# Fitting a helical minibinder to ribosomal protein bS6

The binder covers a stretch of β-sheet on the bacterial small ribosomal subunit protein bS6, together with an adjoining loop and the edge of a helix. Nonpolar side chains lie exposed on this surface, interspersed with tyrosines and charged residues, most of them basic.

Target sequence: MASSYRAIVVLNPTLGDEGLTALTDSIKAKVESSATIDSLDVLGMKQLAYEIEDQRNGYYVQINFTAEGDFPSELERVLNITDGVLRYLVVRIGE

Starting binder, 64 residues in three helices: GEEYTREEVERIARRWREEIRRRLIRKGFTDEERIEIAILIILQFALDAGEFSDEEIDAFVAEF

Predicted complex (target, then binder):
Amino acid sequence: MASSYRAIVVLNPTLGDEGLTALTDSIKAKVESSATIDSLDVLGMKQLAYEIEDQRNGYYVQINFTAEGDFPSELERVLNITDGVLRYLVVRIGE
Amino acid sequence: GEEYTREEVERIARRWREEIRRRLIRKGFTDEERIEIAILIILQFALDAGEFSDEEIDAFVAEF
């Protein structure tokens, strides 16, 4: 029924420290609302392998979570329309 | 790990991009957009580790 997932989200540095924290907290809250967070790691500012929206750096957040149903797809949909998210990837782990 | 110049990052990305792509396809990735995003993330993780090898790349790909 439930599966384990990993979300890696790359945030736009132009949000600034407060904006990055606020967006990270918002994403955390979204995941907590419908899933169990197994771990959340703020990996911090990293050099991007290529520029995205004129940014050479991105702010990386990794969330491992356990969810049922279609929540992972719902999370992807939300991230896709969220300002300040440069890239995201949600994968099922363990398989 | 965080001390690469932009030139070095781009060079490393060109060197390893297709190697990572092949491993992702073998693992079962089929969507090109998801593959490109995974390549970006894996390259960043490898840059943090500070050294590229087949073993390190395999380990990062296994996370996906």

The binder's second helix lies across the sheet, its first meets the target loop around A49, and its C-terminal end approaches target R6 and I8. All structures are predicted, and every binding outcome is computed from their interfaces, not measured. Each candidate is made from the template, the best design so far, and compared with it. Mutations are always in the binder.

## E to R at position 2, A to L at position 38

E2, in the N-terminal loop, grazes target K46 and Q47, while A38 in helix 2 just reaches target L89. Predicted binding is essentially unchanged, and the starting design remains the template. R2 finds no lasting partner. L38 and binder I37 now rest against target L89, but binder E63 loses its backbone hydrogen bond to target R6, so gains and losses may cancel.

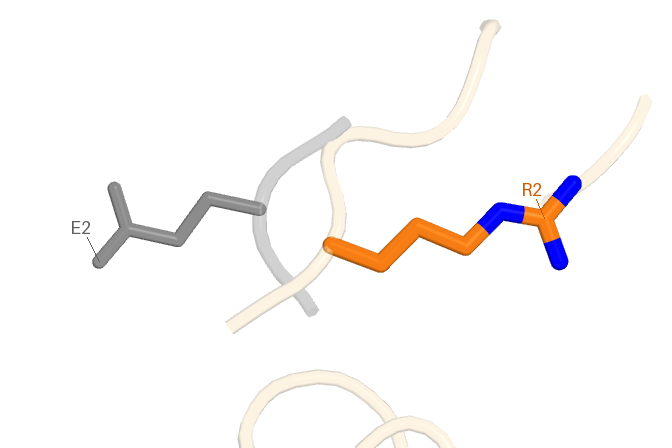
E to R at position 2, with the old binder laid onto the new pose, the old side chain gray and the new orange; target residues, blue elsewhere, are too distant to draw. Dashes in these pictures mark polar contacts in a single prediction; some don't hold up in repeat predictions, and the text doesn't count them.

## Q to Y at position 44, E to W at position 63

Q44 in helix 2 lies against target K46 and Y60, and E63 in helix 3 forms a salt bridge and a backbone hydrogen bond with target R6. Predicted binding is greatly reduced. Y44 adds contact with target L43, and W63 trades the salt bridge for packing against target R6, I8 and Q62. Binder D48 stops packing against target K46. The large rings may crowd the interface even as they touch more of it.

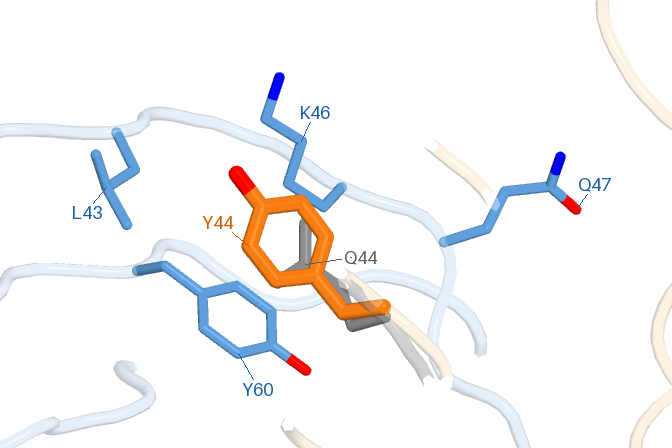
Q to Y at position 44, with target L43, K46, Q47 and Y60.

## F to M at position 45, D to N at position 48

In helix 2, F45 covers target I8 and L43, and D48 forms a salt bridge with target K46. This pair reduces predicted binding. M45 makes no stable contact, while N48 still touches the lysine but lacks the charge to pair with it. The missing salt bridge is a plausible cause, though neither mutation is tested alone.

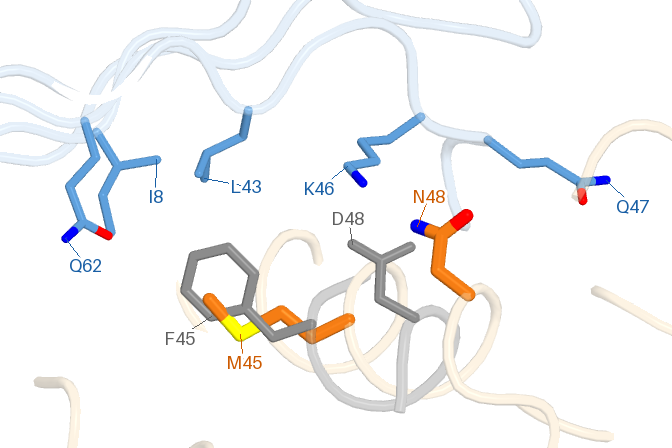
D to N at position 48 and F to M at position 45, with target I8, L43 and K46.

## V to L at position 9, L to A at position 40

V9 in helix 1 touches target A49, and L40 in helix 2 nestles among target A49, Y50 and R87. Predicted binding is reduced. Both new residues only brush the target, although binder A13 and R17 gain contacts with target Y50. Alanine is probably too short to fill the space that leucine occupied.

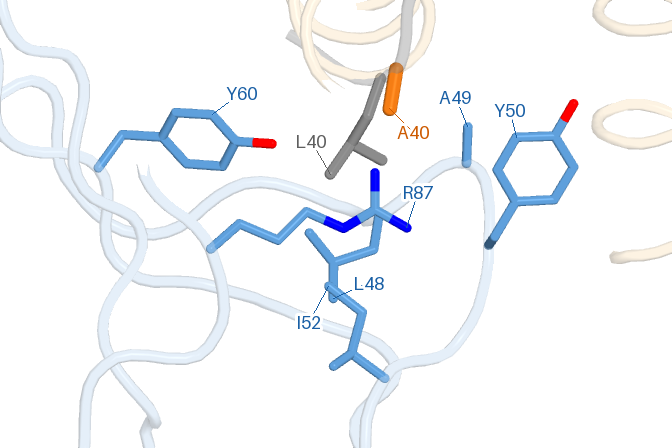
L to A at position 40, among target L48, A49, Y50 and R87.

## R to Y at position 6, R to I at position 34, I to F at position 41

Binder R6 hydrogen-bonds to the backbone of target L48 and A49. Binder R34 pairs with target E76 and hydrogen-bonds to the backbone of target V90, while I41 sits on target I8 and L89. Predicted binding is sharply reduced, and the binder can no longer be placed reliably. Lost arginine bonds or an oversized ring could each be responsible.

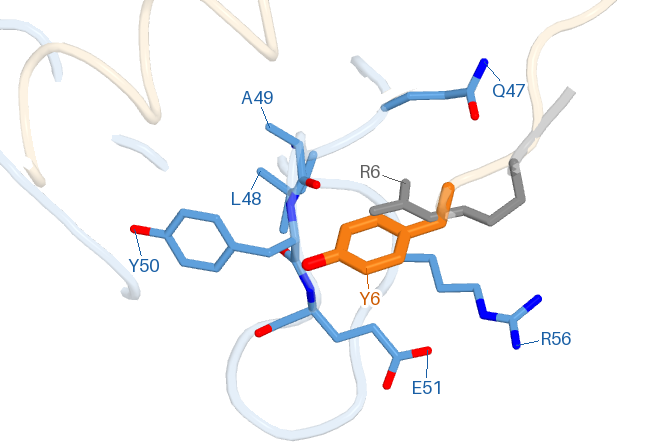
R to Y at position 6, laid onto the earlier design's pose, with target L48, A49 and R56.

## R to M at position 6, A to G at position 13, A to L at position 38

Binder R6 holds the target loop's backbone, whereas A13 and A38 lightly touch target A49 and L89, respectively. The candidate shows greatly reduced predicted binding and has no dependable pose. Since L38 was tolerated earlier, suspicion falls on the other mutations: methionine cannot donate arginine's hydrogen bonds, and glycine tends to destabilize a helix.

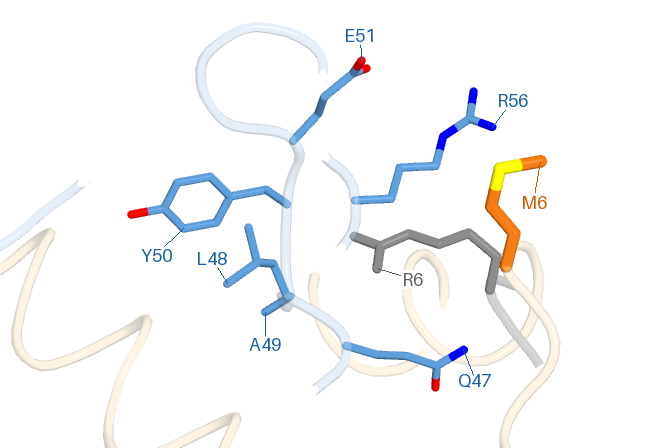
R to M at position 6, near target L48, A49 and R56.

## I to D at position 37, D to Y at position 48

I37 leans on target R87, and D48 pairs with target K46. Predicted binding is strongly reduced, leaving the arrangement of the complex uncertain. Aspartate might seem a good neighbour for arginine, but it removes nonpolar surface and is costly to bury. That cost, the loss of charge at position 48, or both may explain the result.

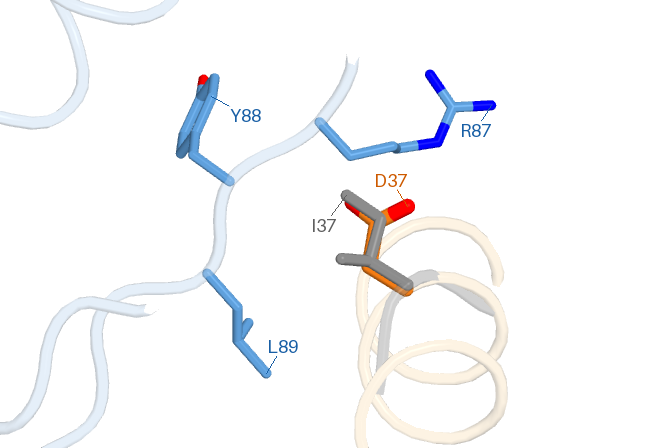
I to D at position 37, with target R87, Y88 and L89.

## R to V at position 6, E to M at position 36, L to M at position 40

All three residues face the target loop: binder R6 bonds to its backbone, E36 skims target Y50, and L40 presses on target A49 and Y50. A large reduction in predicted binding follows, with no trustworthy placement. Valine's inability to replace the arginine's hydrogen bonds is one likely factor, but the methionines may contribute.

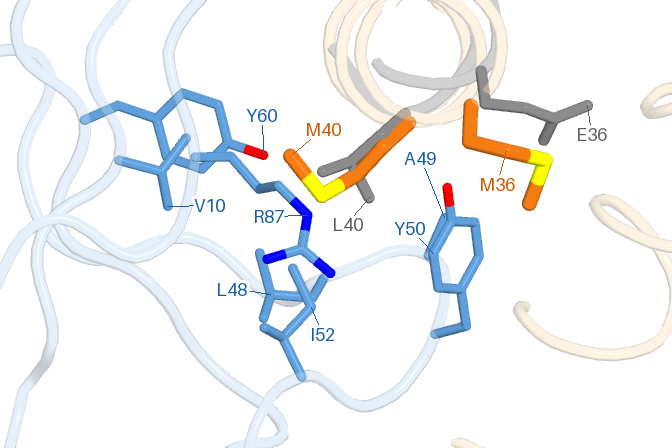
L to M at position 40 and E to M at position 36, with target A49, Y50, I52 and R87.

## R to L at position 6, R to K at position 34, D to N at position 48

Binder R6 bonds to the target loop, while R34 and D48 form salt bridges with target E76 and K46, respectively. Predicted binding is greatly reduced, and no clear binding mode emerges. Lysine keeps its predecessor's charge but lacks the broad guanidinium group, so polar attachments may weaken at all three sites.

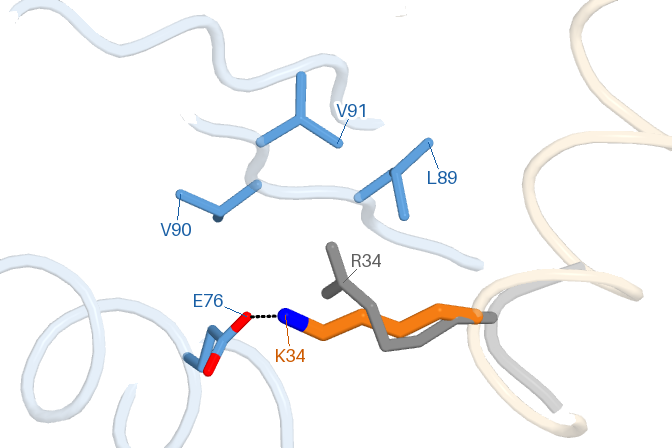
R to K at position 34, with target E76, L89, V90 and V91.

## R to H at position 6, L to Y at position 43

Binder R6 and binder L43 converge on target A49, one by hydrogen bonding and the other by packing. Together the mutations severely reduce predicted binding. The pose is too uncertain to interpret, but histidine may fall short of the loop backbone, and tyrosine may be too large for the leucine's place.

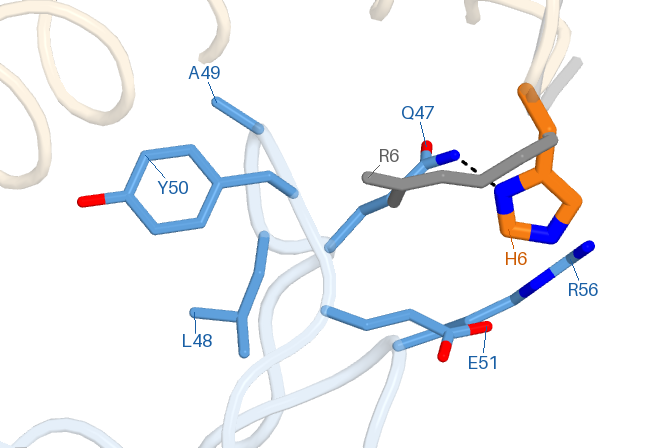
R to H at position 6, beside target L48, A49 and R56.

## R to E at position 6, V to A at position 9, F to E at position 45

Binder R6 lies close to the like-charged target R56, V9 touches target A49, and F45 covers target I8 and L43. Predicted binding is greatly reduced, with no reliable pose. Any relief of charge repulsion is apparently outweighed, perhaps by lost loop contacts or by a carboxylate facing nonpolar surface.

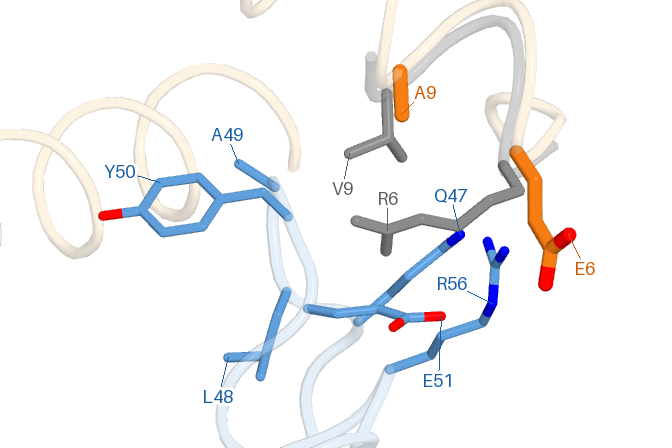
R to E at position 6 and V to A at position 9, with target A49, E51 and R56.

## F to V at position 29, D to Q at position 48

F29, in a binder loop, just reaches target V91, and D48 pairs with target K46. Here predicted binding is much reduced, and the binder's position is unresolved. Every candidate lacking the charge at position 48 has fared worse, which suggests that the salt bridge matters, although shrinking F29 could also hurt.

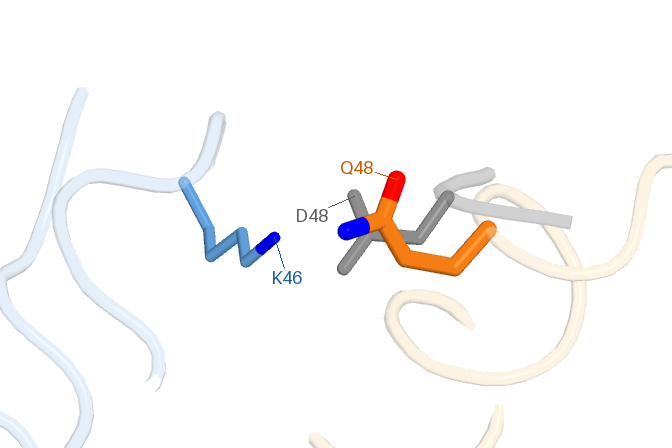
D to Q at position 48, with target K46.

## F to M at position 45, F to L at position 64

F45 contacts target I8 and L43, and the terminal F64 contacts target I8 and L89. Predicted binding is improved, and both mutations enter the template. L64 keeps the contact with target L89, M45 has no persistent partner, and binder E63 loses its salt bridge to target R6. These contacts do not explain the gain. M45 also appeared in a poorer candidate, so the accompanying mutation seems to matter.

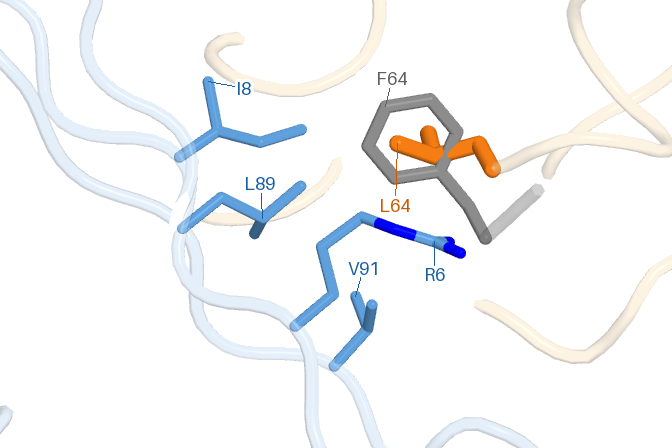
F to L at position 64, with target R6, I8, L89 and V91.

## E to K at position 51, F to V at position 52

Binder E51 and F52 lie in the loop after helix 2, and neither engages the target. Predicted binding is about unchanged, so the template is kept. K51 and V52 also stay clear of the interface, which probably explains why even a charge reversal matters little.

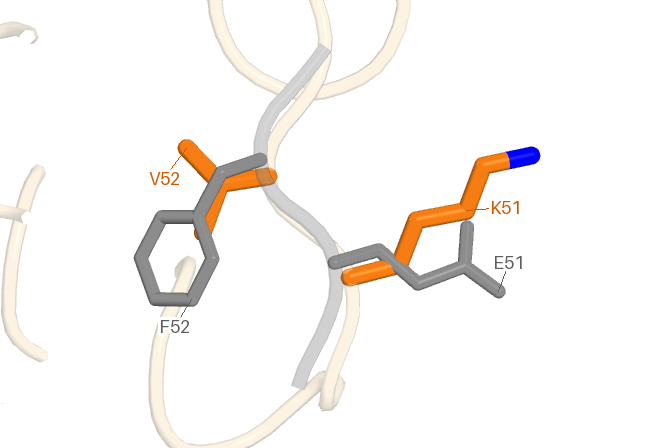
E to K at position 51 and F to V at position 52, with no target residue near enough to draw.

## L to F at position 40, E to L at position 63

In this template, L40 fits against target L48, A49 and Y50, and E63 makes a backbone hydrogen bond to target R6. Predicted binding is greatly reduced. L63 preserves that bond and F40 extends to target I52, but binder E36 loses a backbone hydrogen bond with target Y50. The ring may disturb the fit against the loop, or removing an acid near target R6 may be costly.

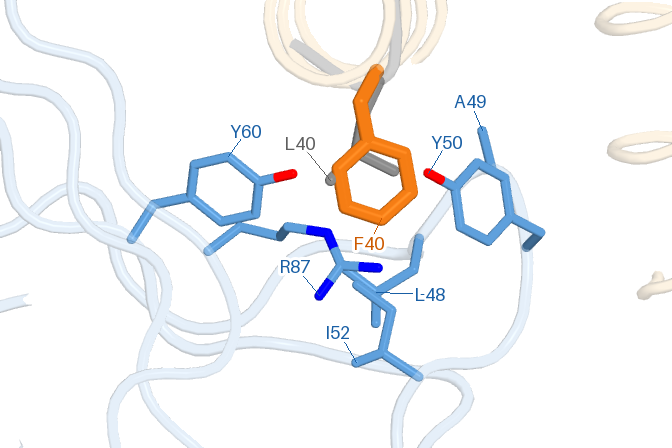
L to F at position 40, among target L48, A49, Y50 and I52.

## V to I at position 9, Q to G at position 44, A to K at position 59

V9 touches target A49, Q44 lies against target K46 and Y60, and A59 in helix 3 has no regular target partner. This combination improves predicted binding and becomes the template. I9 reaches target Q47 as well as A49, G44 only skims the surface, and K59 remains unengaged. Elsewhere, binder F29 settles onto target L89 and V91, binder I37 exchanges target Y88 for L89, and binder E36 loses its backbone bond with target Y50. Removing the side chain at position 44 may let helix 2 seat better, but no mutation can be credited alone.

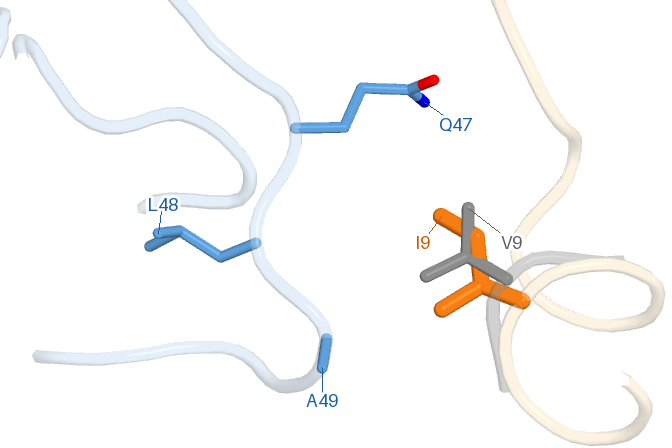
V to I at position 9, with target Q47, L48 and A49.

## I to Y at position 9, I to R at position 37, L to P at position 47

Binder I9 and L47 both contact target Q47, while I37 rests on target R87 and L89. Predicted binding is sharply reduced, and no credible pose remains. Each mutation is suspect: tyrosine adds bulk, arginine brings positive charge toward target R87, and proline disrupts helical hydrogen bonding.

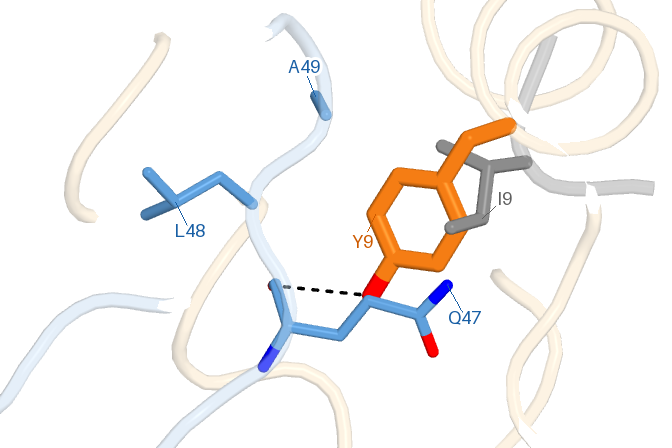
I to Y at position 9, with target Q47, L48 and A49.

## Y to F at position 4, E to D at position 36, A to V at position 38

Y4 makes a backbone hydrogen bond to target Q47, while E36 and A38 graze target Y50 and L89, respectively. Predicted binding is greatly reduced, conservative though the mutations are. F4 and D36 behave like their predecessors. V38 now packs against target L89, but binder F29 and I37 lose that contact, and binder L64 loses a backbone hydrogen bond to target R6. The β-branched valine may push its neighbours off the sheet.

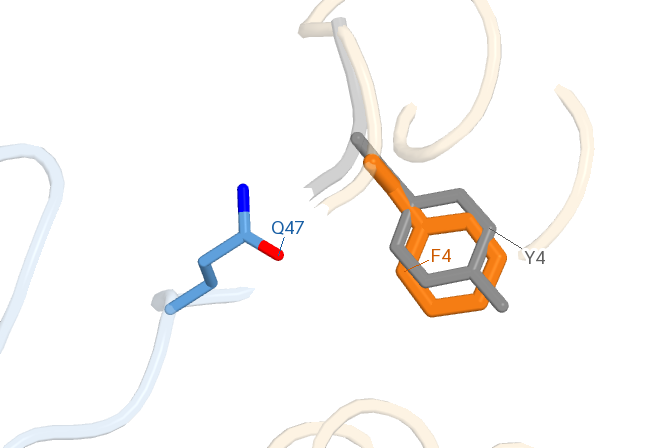
Y to F at position 4, with target Q47.

## The resulting design

The best design carries F to M at position 45, F to L at position 64, V to I at position 9, Q to G at position 44 and A to K at position 59. Its predicted binding is greatly improved over the start, and its interface is modelled with confidence. In this complex, M45 does engage the sheet, at target L43, K46 and Y60.

Final sequence: GEEYTREEIERIARRWREEIRRRLIRKGFTDEERIEIAILIILGMALDAGEFSDEEIDKFVAEL

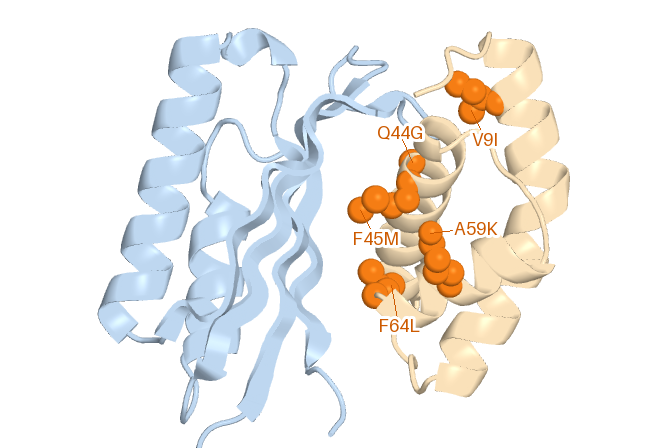
The whole final complex, with the target pale blue, the binder pale orange and side chains that differ from the start as orange spheres.

## What bS6 wants from a binder

The predictions favor a helix bearing medium-sized nonpolar side chains. Binder I37, I41 and M45 cover the sheet, F29 and L64 gather at target L89, and binder I9, L40 and L43 surround target A49. Leucine appears to suit position 40, and position 44 can do without a side chain.

Around this core, the favored designs keep R34 paired with target E76 and D48 with target K46, along with backbone hydrogen bonds to target Q47 and R6. They also keep binder R6. Every candidate replacing it fares far worse, although its hydrogen bonds to the loop are not seen in the final model.

The predictions disfavor combinations that remove those charged binder residues, put aromatic rings at positions 9, 40, 41, 43 or 44, add charge at 37 or 45, or place proline in helix 2. Because mutations always come in groups, each of these preferences remains an inference.